# Antibody mutations at a helical site on a Roadblock/LAMTOR2 protein

Charged, amide and aliphatic side chains lie close together on the helices that form this site. A binder has to cover the nonpolar surface without leaving buried polar groups short of partners. The target is a Roadblock/LAMTOR2 domain-containing protein from Methylovulum, and the binder is an antibody Fv. All structures and outcomes here are predictions from a structural model, plausible but not checked by experiment.

Target sequence: MYSILEDLNNACSNIEASALISTDGMVIASVLPKGMNEDTFGAVSAALNSVGIQSIRDLADGVLEQIMVKSSRNYILMTQAGEESVLTVIMKSHTELEHVISNVKNAVEKMLLVA

Starting Fv: VH: QVQLVQSGAEVKKPGASVKVSCKASGYTFTSNFIHWVRQAPGQGLEWMGYIYVGYSKAKYNEKFKGKATMTSDTSASTAYMELSSLRSDDTAVYYCARESPGSIFSLGYWGQGTTVTVSS VL: DIVMTQSPSTLSASVGDRVTITCKASQSIRIALAWYQQKPGKAPKLLISDASKLQSGVPSRFSGSGSGTEFTLTISSLQPDDFATYFCQQTYTLPLTFGQGTKLEIK

In silico complex, binder last:
């Protein structure tokens, strides 16, 4: 798990943090910069994921695949990793977003094989 | 330094099977993936699949399902690929490879290749 | 499956020449493309990942460009060591697929 996240972050220079989070907020694995709180990362990811699932189901009768949160300085990309996990990535900007999405998809593929 | 050393050349008759080995050194074997790639004589490269060696879990190119079986032995730091029901068009060089650090699906480390010749 | 098509199949050139090899994907692969060099009897050597990211130890005369469906490998000034076969590979989705190869020969 850790090595997959490390390869993801190094393949995408735009990524500053990544973590695989269980739907209950437990951090399964993470690659975080110094000073970033792992427990906050897990808790925020689980909360956003729960709201994302509910929103798509209740408003659009759909199944959540990804969440994107944009600020003036960064992006958060969250991608479903099977039924019980989410891969959360913090990006420095929206540049090369398609490259990040592609690598995240492949990282999830590898993670599901490992799990 | 990362090194992948494969078993020697094999000559087989149609209908036989062959098991190719790939011994790894210079990195943590159990937390990594090994890819298998073949190259028929005078031809290009063809991805056969990959294996997470820690749990011996493989994902195959659909073309090779039923032909190839990928396994690993963590105590020997070795990945294996077995080819069954060999035909003459299975004649190729078979490579094991590992992904480069800091990339996904780009193959930076390769074994020397194992030539498998299938002839009657 | 994503089909990768290289052109030309064979390229004849002299030391010092600038050469360009093209790789086309059957659908968009963004920038998820790698280039390999292979010499006879040897395993492929990774040159470039993610369309343009030069690998450690690869000479700066090698460069890659492109996105979407069309990609190029350029060698700015050929050296004797560069005569080999070159393959592109998409890293976008499984199954991973390679181009058929471009053989670079001495003129």
């Amino acid at each position: 798990m850790y090595s997959i996240l490390e390869d993801l972050n190094n393949a995408c220079s735009n990524i500053e943090a990544s973590a695989l989070i269980s739907t209950d907020g437990m951090v399964i694995a993470s690659v975080l910069p110094k000073g970033m709180n792992e427990d906050t990362f897990g808790a925020v990811s689980a909360a956003l994921n729960s709201v994302g699932i509910q929103s798509i189901r209740d408003l659009a009768d759909g199944v959540l695949e990804q969440i994107m949160v944009k600020s003036s300085r960064n992006y958060i990309l969250m991608t479903q990793a099977g039924e019980e996990s989410v891969l959360t990535v913090i990006m420095k900007s929206h540049t090369e977003l398609e490259h990040v999405i592609s690598n995240v998809k492949n990282a999830v593929e590898k993670m599901l094989l490992v799990a | 330094q990362v090194q992948l050393v494969q078993s020697g050349a094999e000559v087989k008759k149609p209908g036989a099977s062959v098991k190719v080995s790939c011994k790894a050194s210079g990195y943590t074997f159990t937390s990594n993936f090994i890819h298998w790639v073949r190259q028929a004589p005078g031809q290009g490269l063809e991805w056969m699949g990959y294996i997470y060696v820690g749990y011996s879990k493989a994902k195959y190119n659909e073309k090779f399902k039923g032909k190839a079986t990928m396994t690993s032995d963590t105590s020997a730091s070795t990945a294996y690929m077995e080819l069954s029901s060999l035909r003459s068009d299975d004649t190729a060089v078979y490579y094991c490879a590992r992904e480069s650090p800091g990339s996904i699906f780009s193959l930076g480390y390769w074994g020397q290749g194992t030539t498998v010749t299938v002839s009657s | 499956d994503i089909v990768m098509t290289q052109s030309p199949s064979t390229l004849s050139a002299s030391v010092g020449d600038r050469v360009t090899i093209t790789c086309k994907a059957s659908q968009s692969i963004r920038i998820a493309l790698a280039w390999y060099q292979q010499k006879p009897g040897k395993a492929p050597k990774l040159l470039i990942s993610d369309a343009s990211k030069l690998q450690s130890g690869v000479p700066s005369r090698f460069s890659g460009s492109g996105s979407g469906t069309e990609f190029t490998l350029t060698i700015s000034s050929l050296q004797p060591d560069d005569f080999a076969t070159y393959f592109c590979q998409q890293t976008y989705t499984l199954p991973l697929t390679f181009g058929q190869g471009t053989k670079l020969e001495i003129k």

Antibody residues are marked HC (heavy chain) or LC (light chain), and residues without a chain label belong to the target. Numbering runs sequentially along each chain. Each design is compared with the parent sequence, meaning the best one up to that point.

## 1. LC Y92K

The CDR-L3 mutation LC Y92K is predicted to be very harmful. In the parent sequence, LC Tyr92 rests against target Ser102, and its backbone forms hydrogen bonds with Lys105 and Asn106. With lysine, the model cannot place the antibody reliably. Losing the ring and adding positive charge near Lys105 are both possible causes. The tyrosine stays.

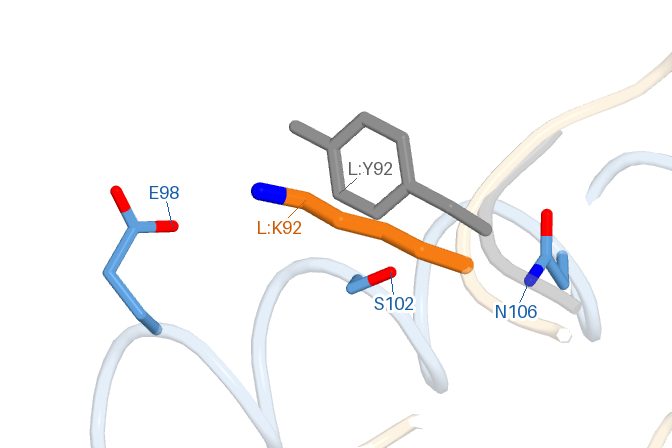
LC Y92K near target Glu98, Ser102 and Asn106, with the old side chain gray, the new one orange and target residues blue. Each close-up shows one of several predicted models, with close polar atoms joined by dashes; the text counts only contacts that most of the models share.

## 2. HC Y50D and LC D50N

Combining HC Y50D in CDR-H2 with LC D50N in CDR-L2 gives a design far inferior by the score. HC Tyr50 originally lies against Lys110 and Leu113, while LC Asp50 touches His99. The variant has no dependable pose to compare. A short, charged aspartate is probably a poor replacement for a ring beside leucine, but either mutation could be responsible, and both are dropped.

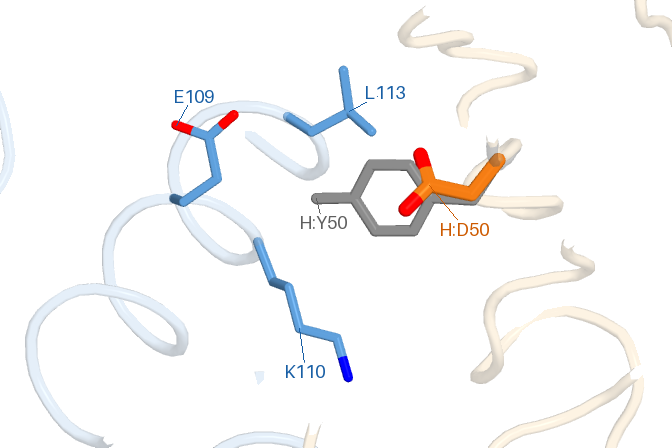
HC Y50D, with the variant laid onto the parent's pose, beside target Glu109, Lys110 and Leu113.

## 3. LC R30S

LC R30S, in CDR-L1, is predicted to be helpful. The arginine forms a salt bridge with Glu98. Serine gives this up but still touches Glu98 and adds a hydrogen bond to the backbone of His99. Nearby, LC Ser28 gains a hydrogen bond to Glu98, while LC Tyr92 loses its backbone bond to Lys105. A small polar residue may let the loop settle differently against the helix. This design becomes the parent sequence.

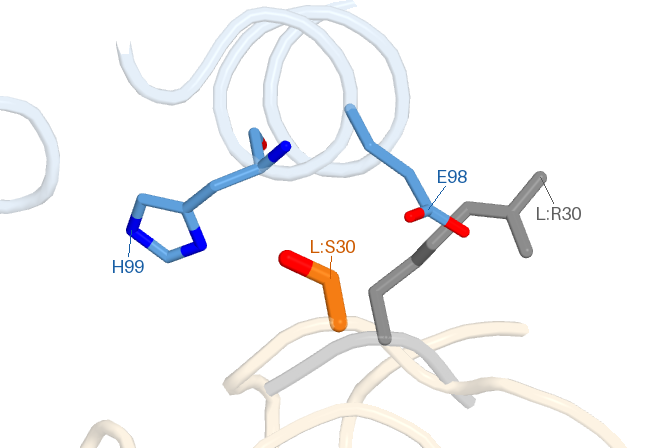
LC R30S with target Glu98 and His99.

## 4. HC Y52V and HC S103H

Together, HC Y52V in CDR-H2 and HC S103H in CDR-H3 are predicted to do severe harm. HC Tyr52 covers Leu113 and Val114 in the parent sequence, whereas HC Ser103 only grazes Asp7 and Ala11. No trustworthy complex emerges for the variant. Valine may be too short to cover the nonpolar patch, or histidine may crowd its neighbours. Neither is kept.

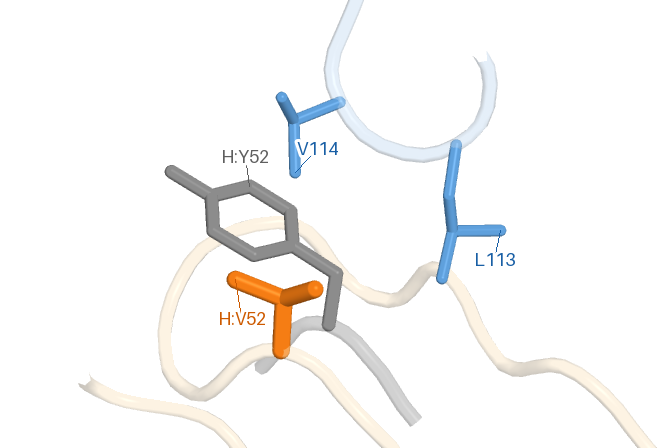
HC Y52V with target Leu113 and Val114.

## 5. HC Y55E and HC G102S

The design with HC Y55E in CDR-H2 and HC G102S in CDR-H3 is superior by the score. The mutated positions do not explain why. HC Tyr55 leans on Val114, which the glutamate hardly reaches, and the backbone hydrogen bond from HC Gly102 to Asp7 gives way to a faint contact between serine and Ala11.

Elsewhere, HC Lys57 now lies against Val114 and hydrogen-bonds to its backbone, and the HC Ser31 backbone bonds to Ser3. These gains may outweigh the losses, which also include HC Phe33's contact with Leu113, LC Ser28's bond to Glu98 and LC Ser30's packing on that glutamate. Both mutations enter the parent sequence.

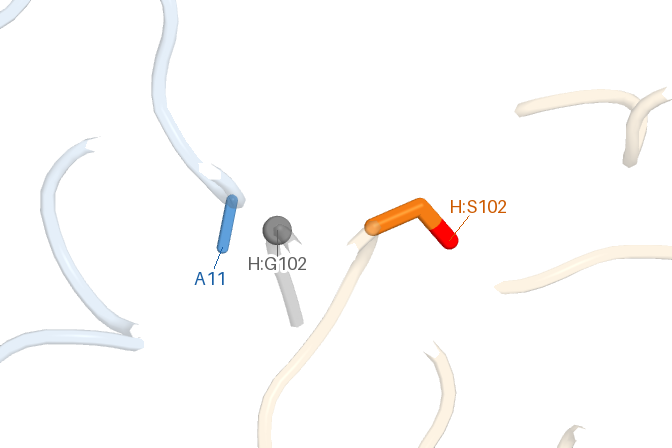
HC G102S near target Ala11, with the old binder laid onto the new pose.

## 6. LC A32N and LC D50H

LC A32N in CDR-L1, paired with LC D50H, is predicted to be harmful. LC Ala32 scarcely meets Ser102, while asparagine hydrogen-bonds to both Ser102 and His99. Histidine at LC 50 touches Ala11 and His99 but lacks the aspartate's hydrogen bonds to His99 and Asn103.

The light chain gains further contacts with Glu98 and Ser102. However, HC Ile104 loses its backbone bond to Asn103 and its packing against Asn106, and HC Lys57 no longer packs against Val114. The new contacts apparently do not repay these losses, and the parent sequence stands.

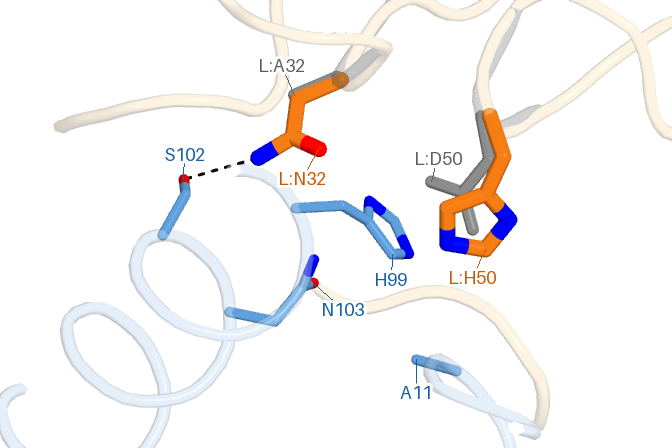
LC D50H and LC A32N with target Ala11, His99, Ser102 and Asn103, the old binder laid onto the new pose.

## 7. HC G54D and LC T93E

Adding HC G54D in CDR-H2 and LC T93E in CDR-L3 is predicted to help. HC 54 makes no lasting target contact as either residue, and LC 93 only brushes Lys105 before and after. The one gain is a hydrogen bond from HC Lys57 to the backbone of Ala115. Longer-range attraction to target lysines or a shift in CDR-H2 could contribute, but neither mutation can be credited alone. Both are carried forward.

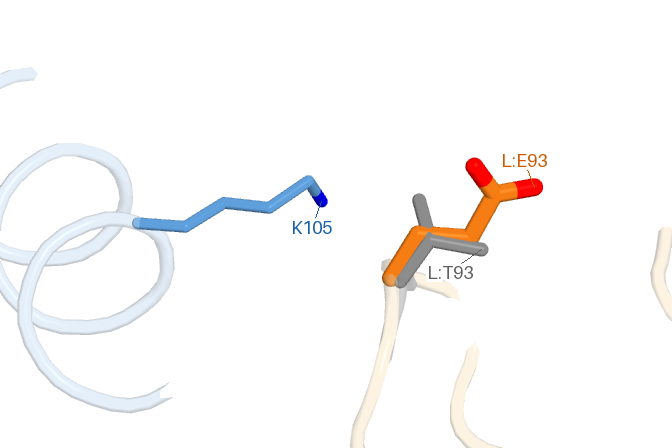
LC T93E with target Lys105.

## 8. HC Y52F

HC Y52F is predicted to be harmless, leaving the score about level. Both rings sit against Val114, which suggests that the tyrosine hydroxyl adds little on this nonpolar surface. The parent sequence retains tyrosine.

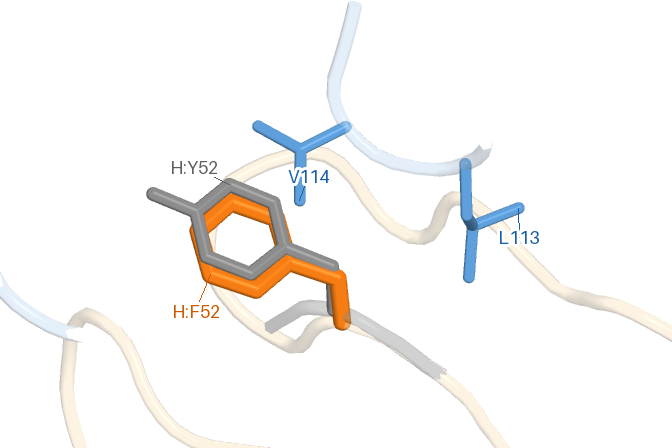
HC Y52F with target Leu113 and Val114.

## 9. LC S30R and LC L94V

With LC S30R and the CDR-L3 mutation LC L94V, the design roughly ties with the parent sequence. LC Ser30 by now has only a marginal contact with Glu98, and arginine restores the salt bridge. Valine meets Glu109 as leucine does. Taken with design 3, this suggests that the salt bridge offers no net advantage, perhaps because water competes for the charges, although the two mutations could offset each other. Neither is adopted.

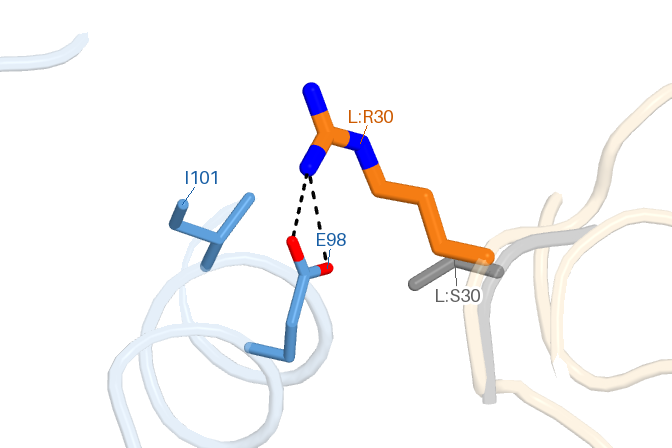
LC S30R with target Glu98 and Ile101.

## 10. HC F105L

The CDR-H3 mutation HC F105L makes the design inferior by the score. Phenylalanine spans Asn106, Glu109 and Lys110, whereas leucine reaches only Asn106. Packing is also lost between HC Lys57 and Val114, and between HC Lys59 and Leu113. Long charged side chains have nonpolar stems, and a broad ring probably covers them better than leucine can. Phenylalanine is retained.

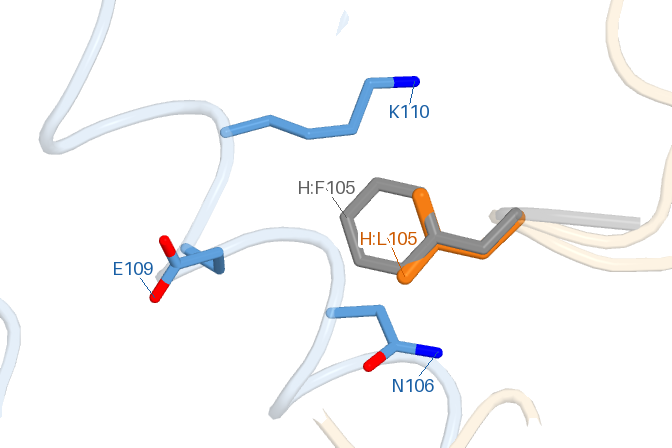
HC F105L with target Asn106, Glu109 and Lys110.

## 11. HC F105D and LC T91N

HC F105D with LC T91N, in CDR-L3, is predicted to be strongly harmful. Aspartate trades the ring's broad packing for a salt bridge to Lys110, while LC 91 keeps its backbone bond to Asn106. LC Ser30 gains a hydrogen bond to Glu98, but HC Phe33 and HC Lys57 lose their packing on Val114, as does HC Lys59 on Leu113. Removing the ring is a likely cause, in line with design 10, though LC T91N may add to the damage. Both are discarded.

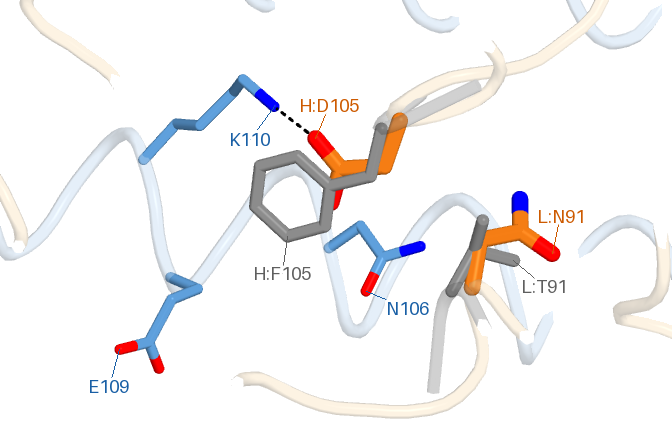
HC F105D and LC T91N with target Asn106, Glu109 and Lys110.

## 12. HC F33I and LC I31L

The design carrying HC F33I in CDR-H1 and LC I31L in CDR-L1 is far inferior by the score. HC Phe33 bridges Ile4, Lys110 and Val114, of which isoleucine keeps only Lys110. LC Ile31 fits against Glu98 and His99, while leucine just skims His99.

HC Tyr52 and HC Glu55 pick up contacts with Leu113 and Val114 respectively, and HC Ser31 bonds to Asp7 in place of Ser3. HC Tyr50 loses Lys110, and HC Lys57 loses its bond to the Val114 backbone. Poorer shape matching at either mutated position could explain the result. The parent sequence is unchanged.

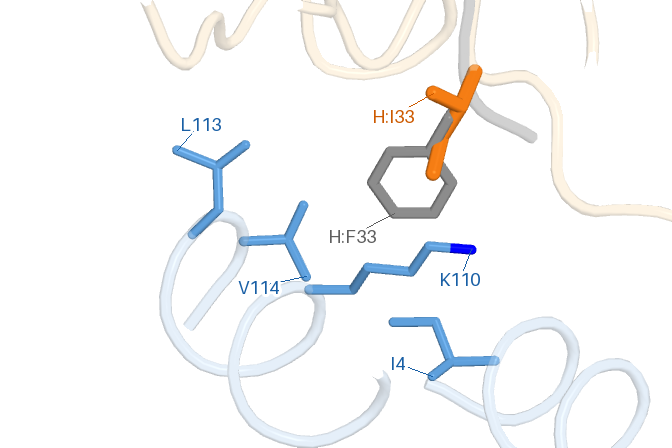
HC F33I with target Ile4, Lys110, Leu113 and Val114.

## 13. HC Y50Q and LC I31P

The prediction for HC Y50Q with LC I31P is that the pair is harmful. Glutamine keeps the tyrosine's contact with Leu113 but misses Lys110. Proline still meets Glu98 and exchanges His99 for Ser102. LC Ser30 gains a hydrogen bond to Glu98, and HC Ile104 stops packing against Asn103. Reduced cover of Lys110 or His99 may be the cost, and neither mutation is kept.

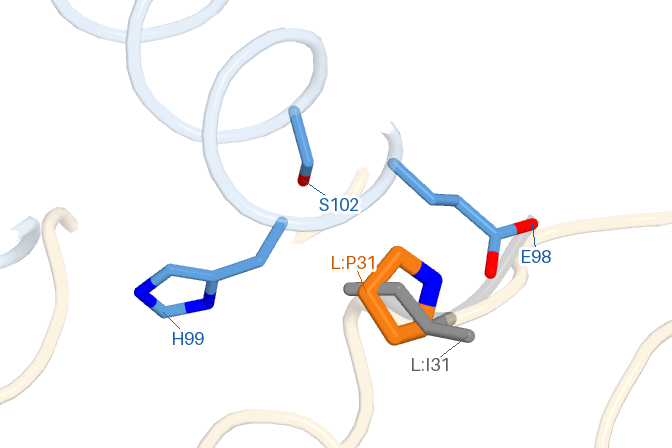
LC I31P with target Glu98, His99 and Ser102.

## 14. HC S31G and HC S102T

HC S31G in CDR-H1 and HC S102T in CDR-H3 are predicted to be neutral together. HC 31 bonds to Ser3 through its backbone, which glycine does too. Threonine at HC 102, like serine, makes only glancing contact with Ala11. Neither side chain appears to carry much of the interface, and the parent sequence keeps both serines.

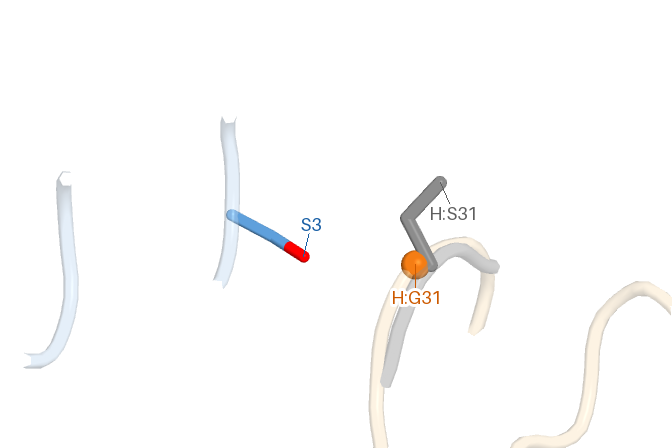
HC S31G with target Ser3.

## The final sequence and what the predictions favor

Design 7 is the best overall and is far superior to the start by the score. It carries HC G54D, HC Y55E, HC G102S, LC R30S and LC T93E, and its interface is modelled with confidence.

Final Fv: VH: QVQLVQSGAEVKKPGASVKVSCKASGYTFTSNFIHWVRQAPGQGLEWMGYIYVDESKAKYNEKFKGKATMTSDTSASTAYMELSSLRSDDTAVYYCARESPSSIFSLGYWGQGTTVTVSS VL: DIVMTQSPSTLSASVGDRVTITCKASQSISIALAWYQQKPGKAPKLLISDASKLQSGVPSRFSGSGSGTEFTLTISSLQPDDFATYFCQQTYELPLTFGQGTKLEIK

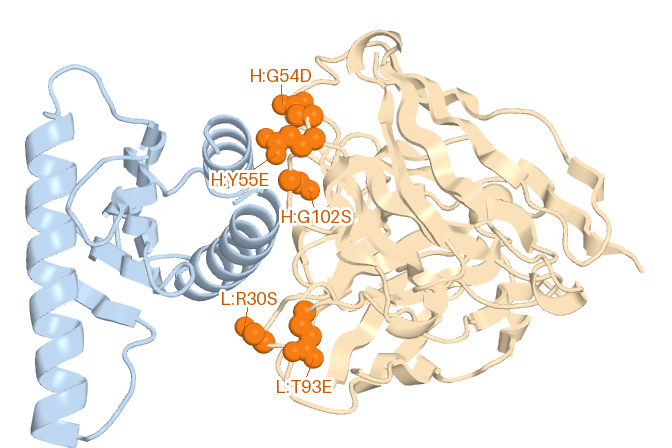
The final complex, with the target pale blue, the binder pale orange and side chains that differ from the start as orange spheres.

The predictions favor aromatic cover of the target helix from Asn106 to Val114. The clearest case is HC Phe105, where even leucine falls short. Rings also appear preferable at HC 33, HC 50 and HC 52, although their removal is seen only alongside other mutations. Tyrosine and phenylalanine serve about equally at HC 52. Next to these rings, aliphatic HC Ile104 contacts Leu8 and Ala107, HC Glu99 pairs with Lys110, and HC Lys57 bonds to the backbone of Val114 and Ala115.

On the light chain, the model strongly prefers tyrosine to lysine at LC 92. Paired mutations give more tentative support to LC Ile31 against Glu98 and His99, and to LC Asp50 as a hydrogen-bond partner for His99 and Asn103. A small polar residue is enough at LC 30, and acidic residues are accommodated on the rim at HC 54, HC 55 and LC 93.

The changes to avoid, by these predictions, are shrinking the central rings or replacing them with charged groups, even when a new salt bridge results.